Edits to a nanobody against a bacterial DUF4286 family protein

A methionine projects from a helix of the target, a bacterial DUF4286 family protein, at a site that also takes in a neighboring strand. A nanobody (VHH) directed at this site was edited in successive candidates, each compared with the best design so far, called the parent. All structures were modelled, and every effect on binding came from a calculation on the interface rather than from an experiment.

Target sequence: MLVYSVTASVVKEVAPEWLHWMQRTHIPEVMATGFFTDYTLHRLVQPVVDPERVTFNIHYRCASMGELARYRKEAAPALQQAHQQRYGERVLAFRSILSEL

Starting nanobody: QVQLVESGGGLVQAGGSLRLSCAASGRTSGMLVMGWFRQAPGKEREFVAVVRVGDGSTDYAHSVKGRFTISRDNAKNTVYLQMNSLKPEDTAVYYCAVLKVFGRGRGRYYWGQGTQVTVSS

Backbone model:
């Protein structure tokens, strides 16, 4: 199994609203694409990298690199555009691909 | 855990209609999204339609928009897929799925065993 890891640095003033939107709207839409079997969502508690921002991580589990490549080509652009249009520079994201050992 | 039982599959001529049902039972707390996916022979499983438990909003795959309608009976934890104007390309095993959430930070899909839909030309 692979883990598509999205780490988001969110301006603290919008973090509560962003988290609500993520849980009610964005994460369900990502999951509805059918490429991922499950997700976890965590808030970074320590270290405090920037006191003006809150850091979150979402792990989406996927069966293969082939499935993940299809997600990133076919579904991800529209989902990322919707996120970018809503939050712009107030949310900065880092994406990585992990393999479960 | 949650258990999903599909029904309503079968053989139908192109242009025809079928209605699929999926009943959720067992551990049904935390269901956020219910829906349908399908898998044709030699293909990856693909999204068909979902309905959100909270507000009833829906989403559809582009290939089925206007032909398929998803609906839910809240009282019975049952989701339906009305499939109209069926095409041979709709031939697949149709799986019921629910996205369950656990607390505020985890979610997982659970799957039924599937029901066969075959559309003859």
């Amino acid at each position: 199994m692979l883990v598509y890891s999205v780490t988001a640095s969110v301006v603290k003033e919008v973090a509560p609203e962003w988290l609500h939107w993520m849980q009610r709207t964005h994460i369900p839409e990502v999951m509805a694409t059918g490429f991922f079997t499950d997700y976890t969502l965590h808030r970074l508690v320590q270290p405090v990298v920037d006191p003006e921002r809150v850091t979150f991580n979402i792990h989406y589990r996927c069966a293969s690199m082939g499935e993940l490549a299809r997600y990133r080509k076919e579904a991800a652009p529209a989902l990322q555009q919707a996120h970018q249009q809503r939050y712009g520079e107030r949310v900065l994201a880092f994406r990585s691909i992990l393999s479960e050992l | 855990q949650v258990q999903l039982v599909e029904s309503g599959g079968g053989l139908v001529q192109a242009g025809g209609s079928l209605r699929l049902s999926c009943a959720a039972s067992g551990r049904t707390s935390g269901m956020l999204v219910m829906g349908w996916f399908r898998q044709a022979p030699g293909k990856e499983r693909e999204f068909v339609a979902v309905v959100r438990v909270g507000d009833g909003s829906t989403d559809y795959a582009h290939s089925v928009k206007g032909r398929f309608t998803i609906s839910r009976d809240n009282a019975k934890n049952t989701v339906y897929l009305q499939m109209n104007s069926l095409k041979p390309e709709d031939t697949a095993v149709y799986y019921c799925a629910v996205l369950k959430v656990f607390g505020r930070g985890r979610g997982r899909y659970y799957w039924g065993q599937g029901t066969q839909v075959t559309v003859s030309s």

Residues are numbered sequentially along each chain, without an antibody numbering scheme. In the starting model, nanobody CDR3 residues G105, G107 and Y109 formed backbone hydrogen bonds with target L41, Y39 and T37, respectively, much as neighboring strands pair in a β-sheet. Nanobody L99 and Y109 rested on the methionine, target M31, while CDR1 and CDR2 faced the helical stretch from target Q23 to A32.

1. V33T+R52E left predicted affinity essentially unchanged, and the parent was kept. In CDR1, V33 had only grazed target P28, and threonine made no steady contact. In CDR2, R52 had brushed target R24, T25, P28 and E29, whereas glutamate brushed only R24. Neither original side chain was firmly engaged, so there was probably little to lose.

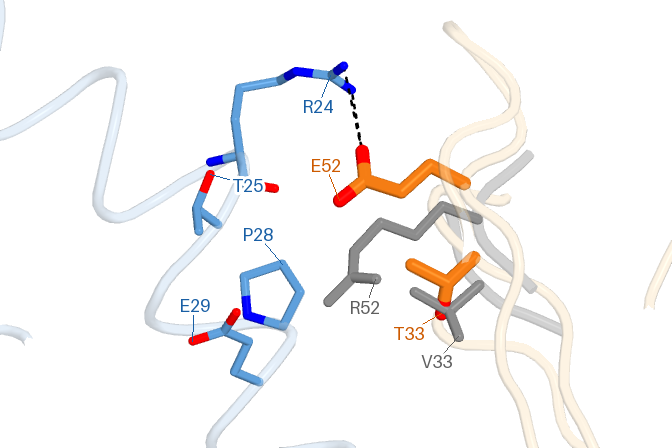
V33T+R52E near target R24, T25, P28 and E29, with old side chains in gray, new ones in orange and target residues in blue. These views use one predicted model apiece and draw its polar contacts as dashes; the text goes by what most predictions agree on, which may be fewer bonds.

2. G54R, in CDR2, was predicted to be harmless but brought no gain, so it was set aside. Glycine had made no steady contact. Arginine packed against target R24, bringing two positive charges together. Elsewhere, nanobody D59 no longer lay near the like-charged target E29, and nanobody R108 lost its salt bridge to target D38. These gains and losses may have cancelled.

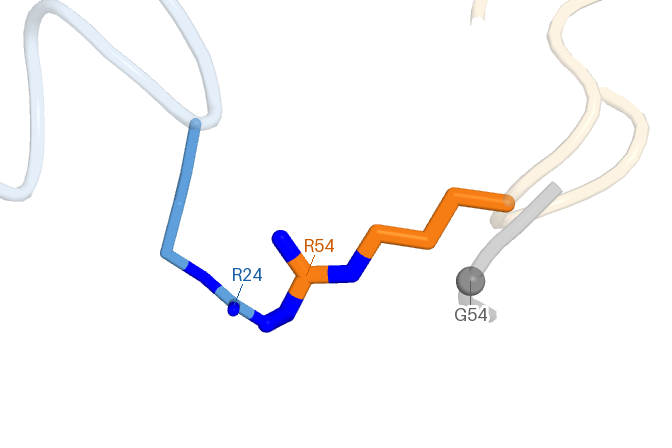
G54R beside target R24.

3. R52K+R108M was disfavored by the calculation and dropped. No reliable binding pose emerged. Lysine retained the charge at the lightly engaged position 52, but methionine could not reproduce the salt bridge from R108, in CDR3, to target D38. That loss is a possible cause, although the edits were not separated.

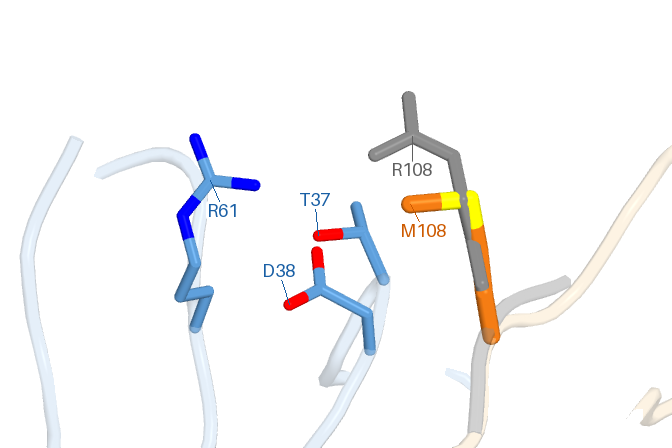
R108M near target T37, D38 and R61.

4. R104T+G107L gave a much poorer predicted binder and was discarded. In the parent, R104 made a hydrogen bond involving the backbone with target Q23, and G107 paired with the backbone of target Y39. The candidate could not be placed confidently. A leucine may have crowded the close approach that glycine allowed, but either edit could have contributed.

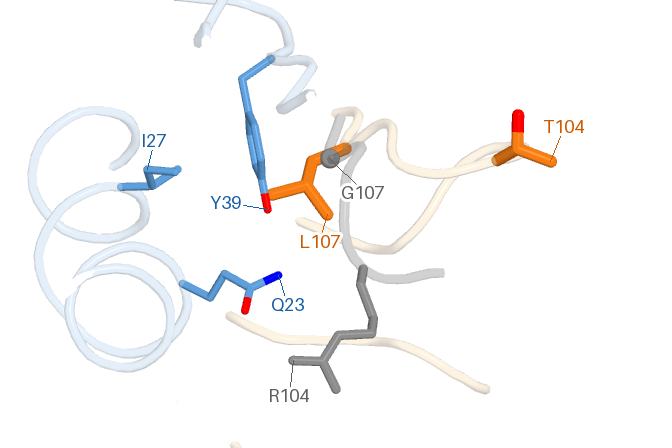
R104T+G107L laid onto the parent's pose, with target Q23, I27 and Y39.

5. With G105R, predicted affinity fell, and the parent stood. G105 had paired with the backbone of target L41, whereas the arginine variant had no dependable pose. Glycine can adopt backbone angles that are costly for other residues, and the loop may have needed this freedom, or simply the absence of a side chain.

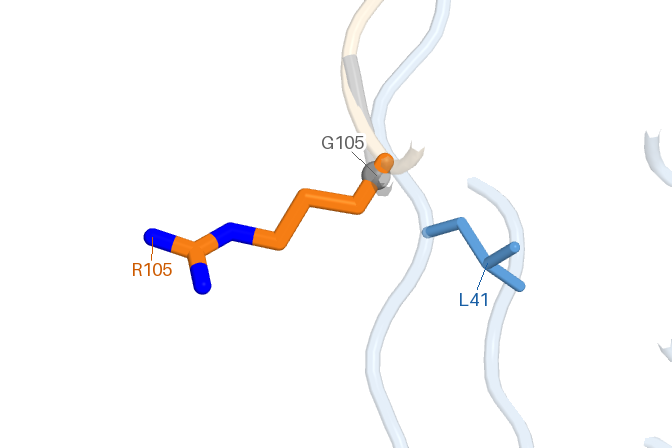
G105R beside target L41.

6. L32I+L99H sharply decreased predicted affinity and was not retained. L32, in CDR1, had lightly touched target Q23 and P28, while L99 had packed against target M31. The candidate's position on the target was uncertain. Placing a polar histidine against methionine seems the more disruptive edit, though the branching of isoleucine near the backbone could also have mattered.

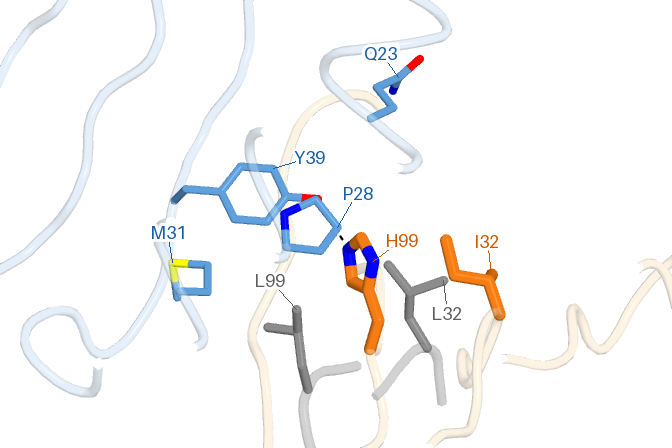
L32I+L99H near target Q23, P28, M31 and Y39.

7. L32M+G105I was predicted to be harmful and was dropped. Methionine replaced a leucine at the fringe of the contact, and isoleucine replaced the glycine paired with target L41. Again no trustworthy pose was found. The result agreed with candidate 5 in suggesting that position 105 resisted a side chain, although L32M was not tested alone.

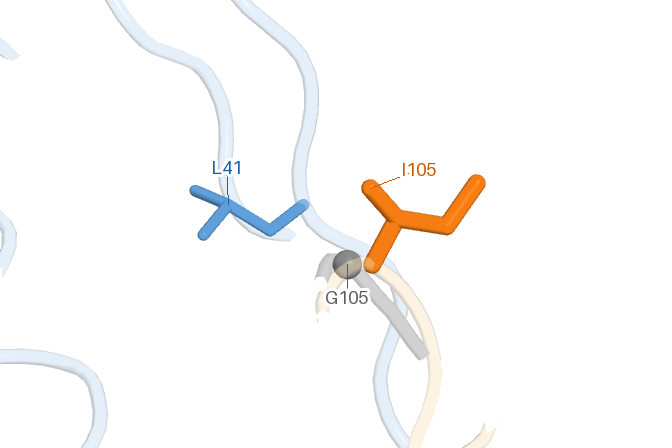
G105I beside target L41.

8. V33F+R52F was strongly favored by the calculation and became the parent. Where valine had grazed target P28, F33 packed against target M31 and A32. F52 touched target P28 and A32 only lightly. Nanobody Y109 gained contact with target G34, framework F47 lost contact with target A32, and two like-charge pairings disappeared. Proline, methionine and alanine offer a nonpolar surface, so covering it with aromatic rings plausibly explains the gain. F33 made the firmer contacts, but the credit belongs to the pair.

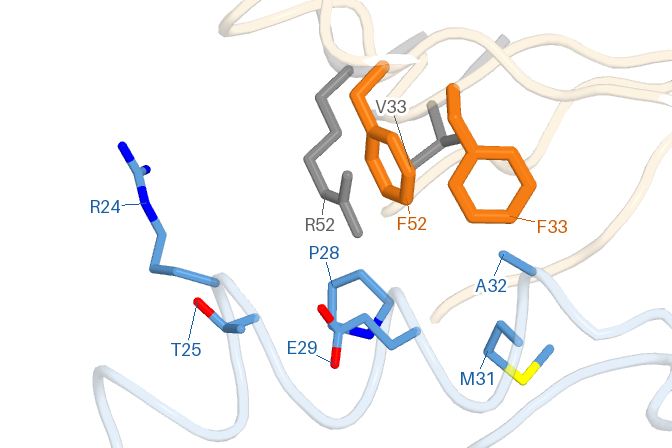
V33F+R52F with target R24, T25, P28, E29, M31 and A32.

9. Predicted affinity fell steeply with G105Y, which was rejected. Tyrosine kept the backbone hydrogen bond to target L41, and the only new contact put nanobody R108 near the like-charged target R61. These contacts hardly explain so large a loss. Strain or crowding in the loop is a possible reason.

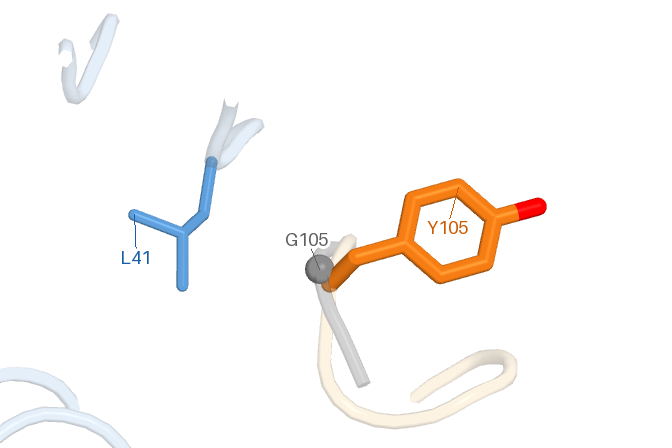
G105Y beside target L41.

10. F33E+G107W was a far poorer predicted binder, and the parent remained. No convincing pose was obtained. Glutamate put a charge where phenylalanine had covered target M31 and A32, and tryptophan put the largest side chain where glycine had paired with target Y39. Either could have been enough to disrupt the interface.

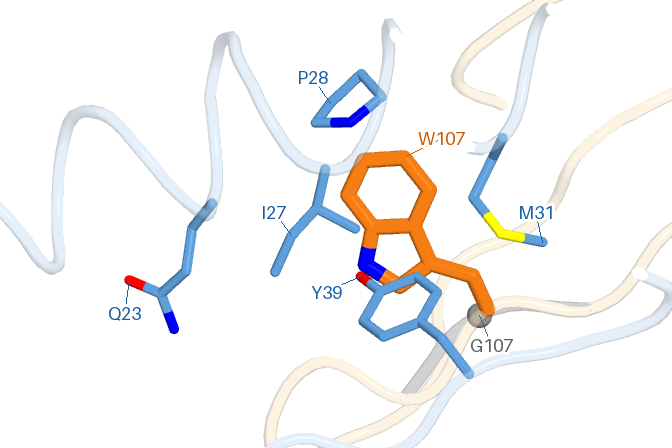
G107W laid onto the parent's pose, with target Q23, I27, P28, M31 and Y39.

11. G54R+V101D increased predicted affinity, and both edits were carried forward. Unlike glycine, R54 packed against target T25 and formed a salt bridge with target E29. Position 101, in CDR3, barely reached target Y39 as either valine or aspartate. Nanobody F52 settled against target P28 and E29, while nanobody R104 lost its hydrogen bond to target Q23. The salt bridge is an attractive explanation, but G54R alone had been neutral in candidate 2, so the new aromatic neighbors or V101D may have mattered.

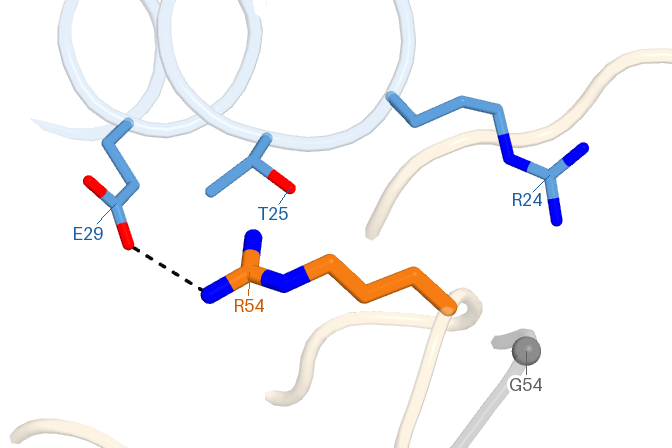
G54R with target R24, T25 and E29.

12. L99Y+R108Y was strongly disfavored by the calculation and left behind. In this parent, L99 nestled among target P28, M31 and Y39, and R108 lay against target D38. The candidate had no reliable pose. Tyrosine may have been too bulky for the leucine's niche, and the second edit removed a positive charge beside an aspartate.

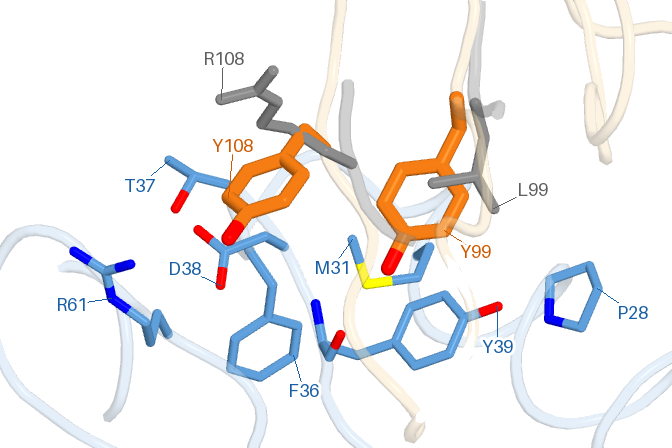
L99Y+R108Y laid onto the parent's pose, with target P28, M31, D38 and Y39 among the residues drawn.

13. R54G+L99G caused a large drop in predicted affinity and was not adopted. G54 gave up the contacts with target T25 and E29, making a backbone hydrogen bond to target R24 instead. G99 lost all steady contact with target P28, M31 and Y39, probably leaving a cavity. Nanobody V50 also lost its packing on target A32, and nanobody Y109 its hydrogen bond to target M31.

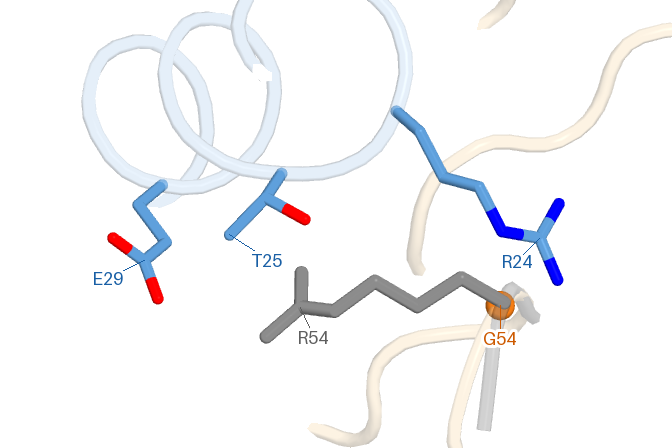
R54G with target R24, T25 and E29.

14. Y109I was predicted to be helpful and gave the next parent. Isoleucine kept the packing against target M31 and the backbone pairing with target T37. It gave up tyrosine's hydrogen bond to the M31 backbone and its packing on target G34 and T37, so the contacts alone do not explain the gain. Isoleucine favors strand conformations and may have suited this paired segment better.

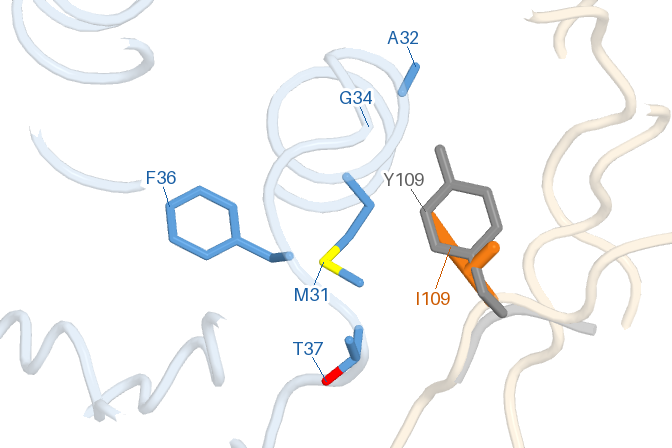
Y109I with target M31, A32, G34, F36 and T37.

15. G107L greatly decreased predicted affinity, leaving the parent in place. The parent's backbone pairing with target Y39 gave way to a model with no credible pose. This time the edit stood alone, showing that it could suffice for a loss like that of candidate 4. Together with candidate 10, it suggested that there was no room for a large side chain here.

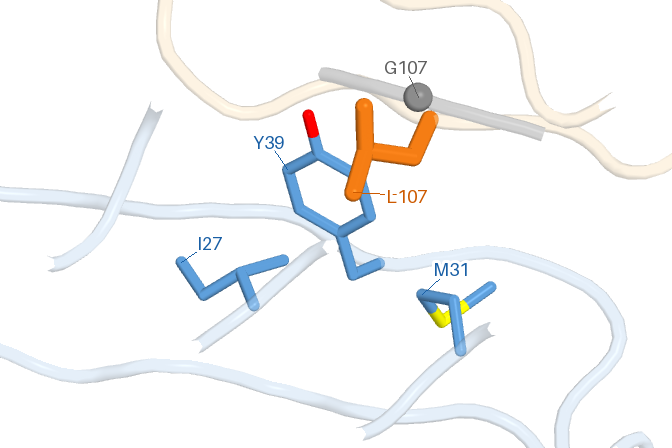
G107L laid onto the parent's pose, with target I27, M31 and Y39.

16. F52Y+R54G made no appreciable difference to predicted affinity and was not taken forward. Tyrosine packed against target P28, E29 and A32 just as phenylalanine had. Glycine lost the salt bridge to target E29 and the packing on target R24 and T25, retaining only a light touch on R24. Unless tyrosine compensated, R54 contributed little, which points to L99G as the likelier cause of the loss in candidate 13.

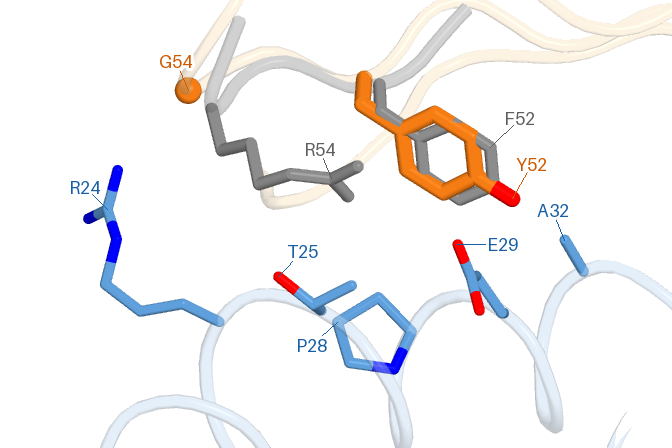
F52Y+R54G with target R24, T25, P28, E29 and A32.

17. For L32V+R106D, predicted affinity fell markedly, and the parent was retained. Valine still packed against target P28, as leucine had. R106 had lain against target T40, but aspartate merely brushed target Y39. Nanobody V50 and F52 both lost their packing on target A32, although framework F37 gained it. A short, negative side chain may suit a strand bearing target D38 poorly, but the effect of valine could not be separated.

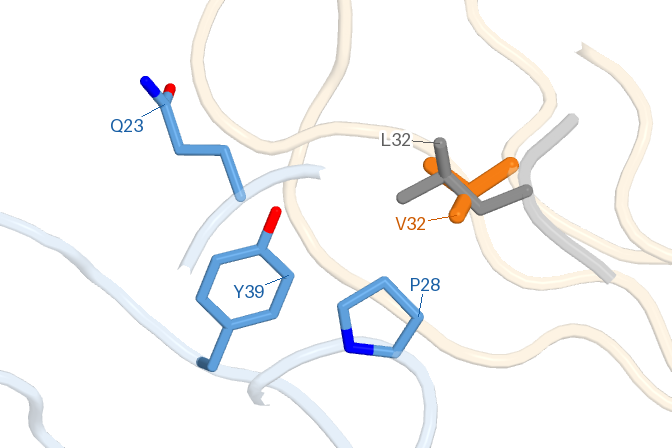
L32V near target Q23, P28 and Y39.

18. L99I+G105T was predicted to be very harmful and was discarded. I99 kept target M31 and Y39 but lost P28, and nanobody I109 also slipped off M31. T105 preserved the backbone pairing with target L41. New hydrogen bonds from nanobody D101 and R104 to target Y39 and Q23, and a salt bridge from nanobody R108 to target D38, did not compensate. Looser nonpolar packing, loss of the glycine, or both may have been responsible.

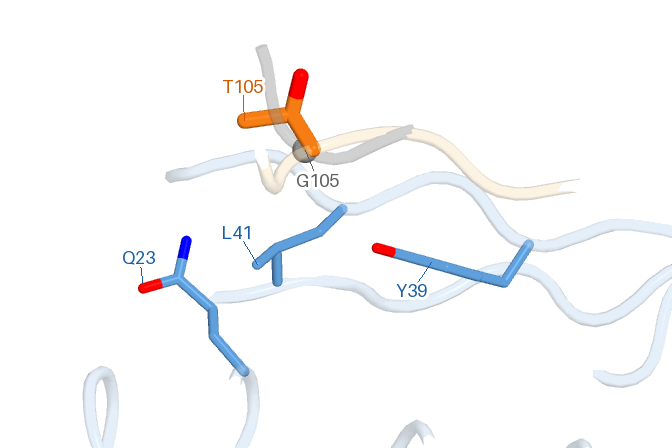
G105T with target Q23, Y39 and L41.

The best design was candidate 14, which carried V33F+R52F+G54R+V101D+Y109I. It was a much better predicted binder than the starting nanobody, and its interface was modelled with confidence.

Final nanobody: QVQLVESGGGLVQAGGSLRLSCAASGRTSGMLFMGWFRQAPGKEREFVAVVFVRDGSTDYAHSVKGRFTISRDNAKNTVYLQMNSLKPEDTAVYYCAVLKDFGRGRGRIYWGQGTQVTVSS

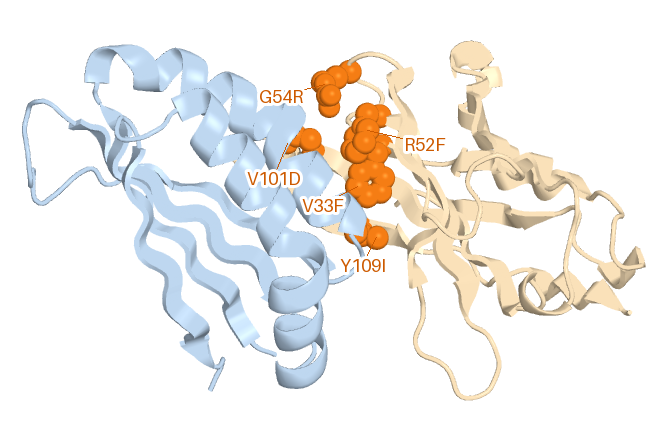
The whole final complex, with the target in pale blue, the nanobody in pale orange and the side chains that differ from the start as orange spheres.

Against this target, the predictions favor nonpolar cover for the helical patch of P28, M31 and A32. The nanobody supplied it with aromatic residues at 33 and 52, leucine at 99 and isoleucine at 109, supported by L32 and V50. Tyrosine appeared acceptable at 52. Every candidate that replaced L99 fared worse, although each also carried a second edit.

The predictions also favor backbone pairing with target L41, Y39 and T37 through nanobody positions 105, 107 and 109, with glycine at the first two. Arginines at 106 and 108, lying against target T40 and D38, are prudent to keep, though neither was tested alone. The salt bridge from nanobody R54 to target E29 appeared optional. The changes to avoid are side chains at 105 or 107 and, less certainly, a charge at 33 or a change of size or shape at 99, even when new polar contacts appear elsewhere.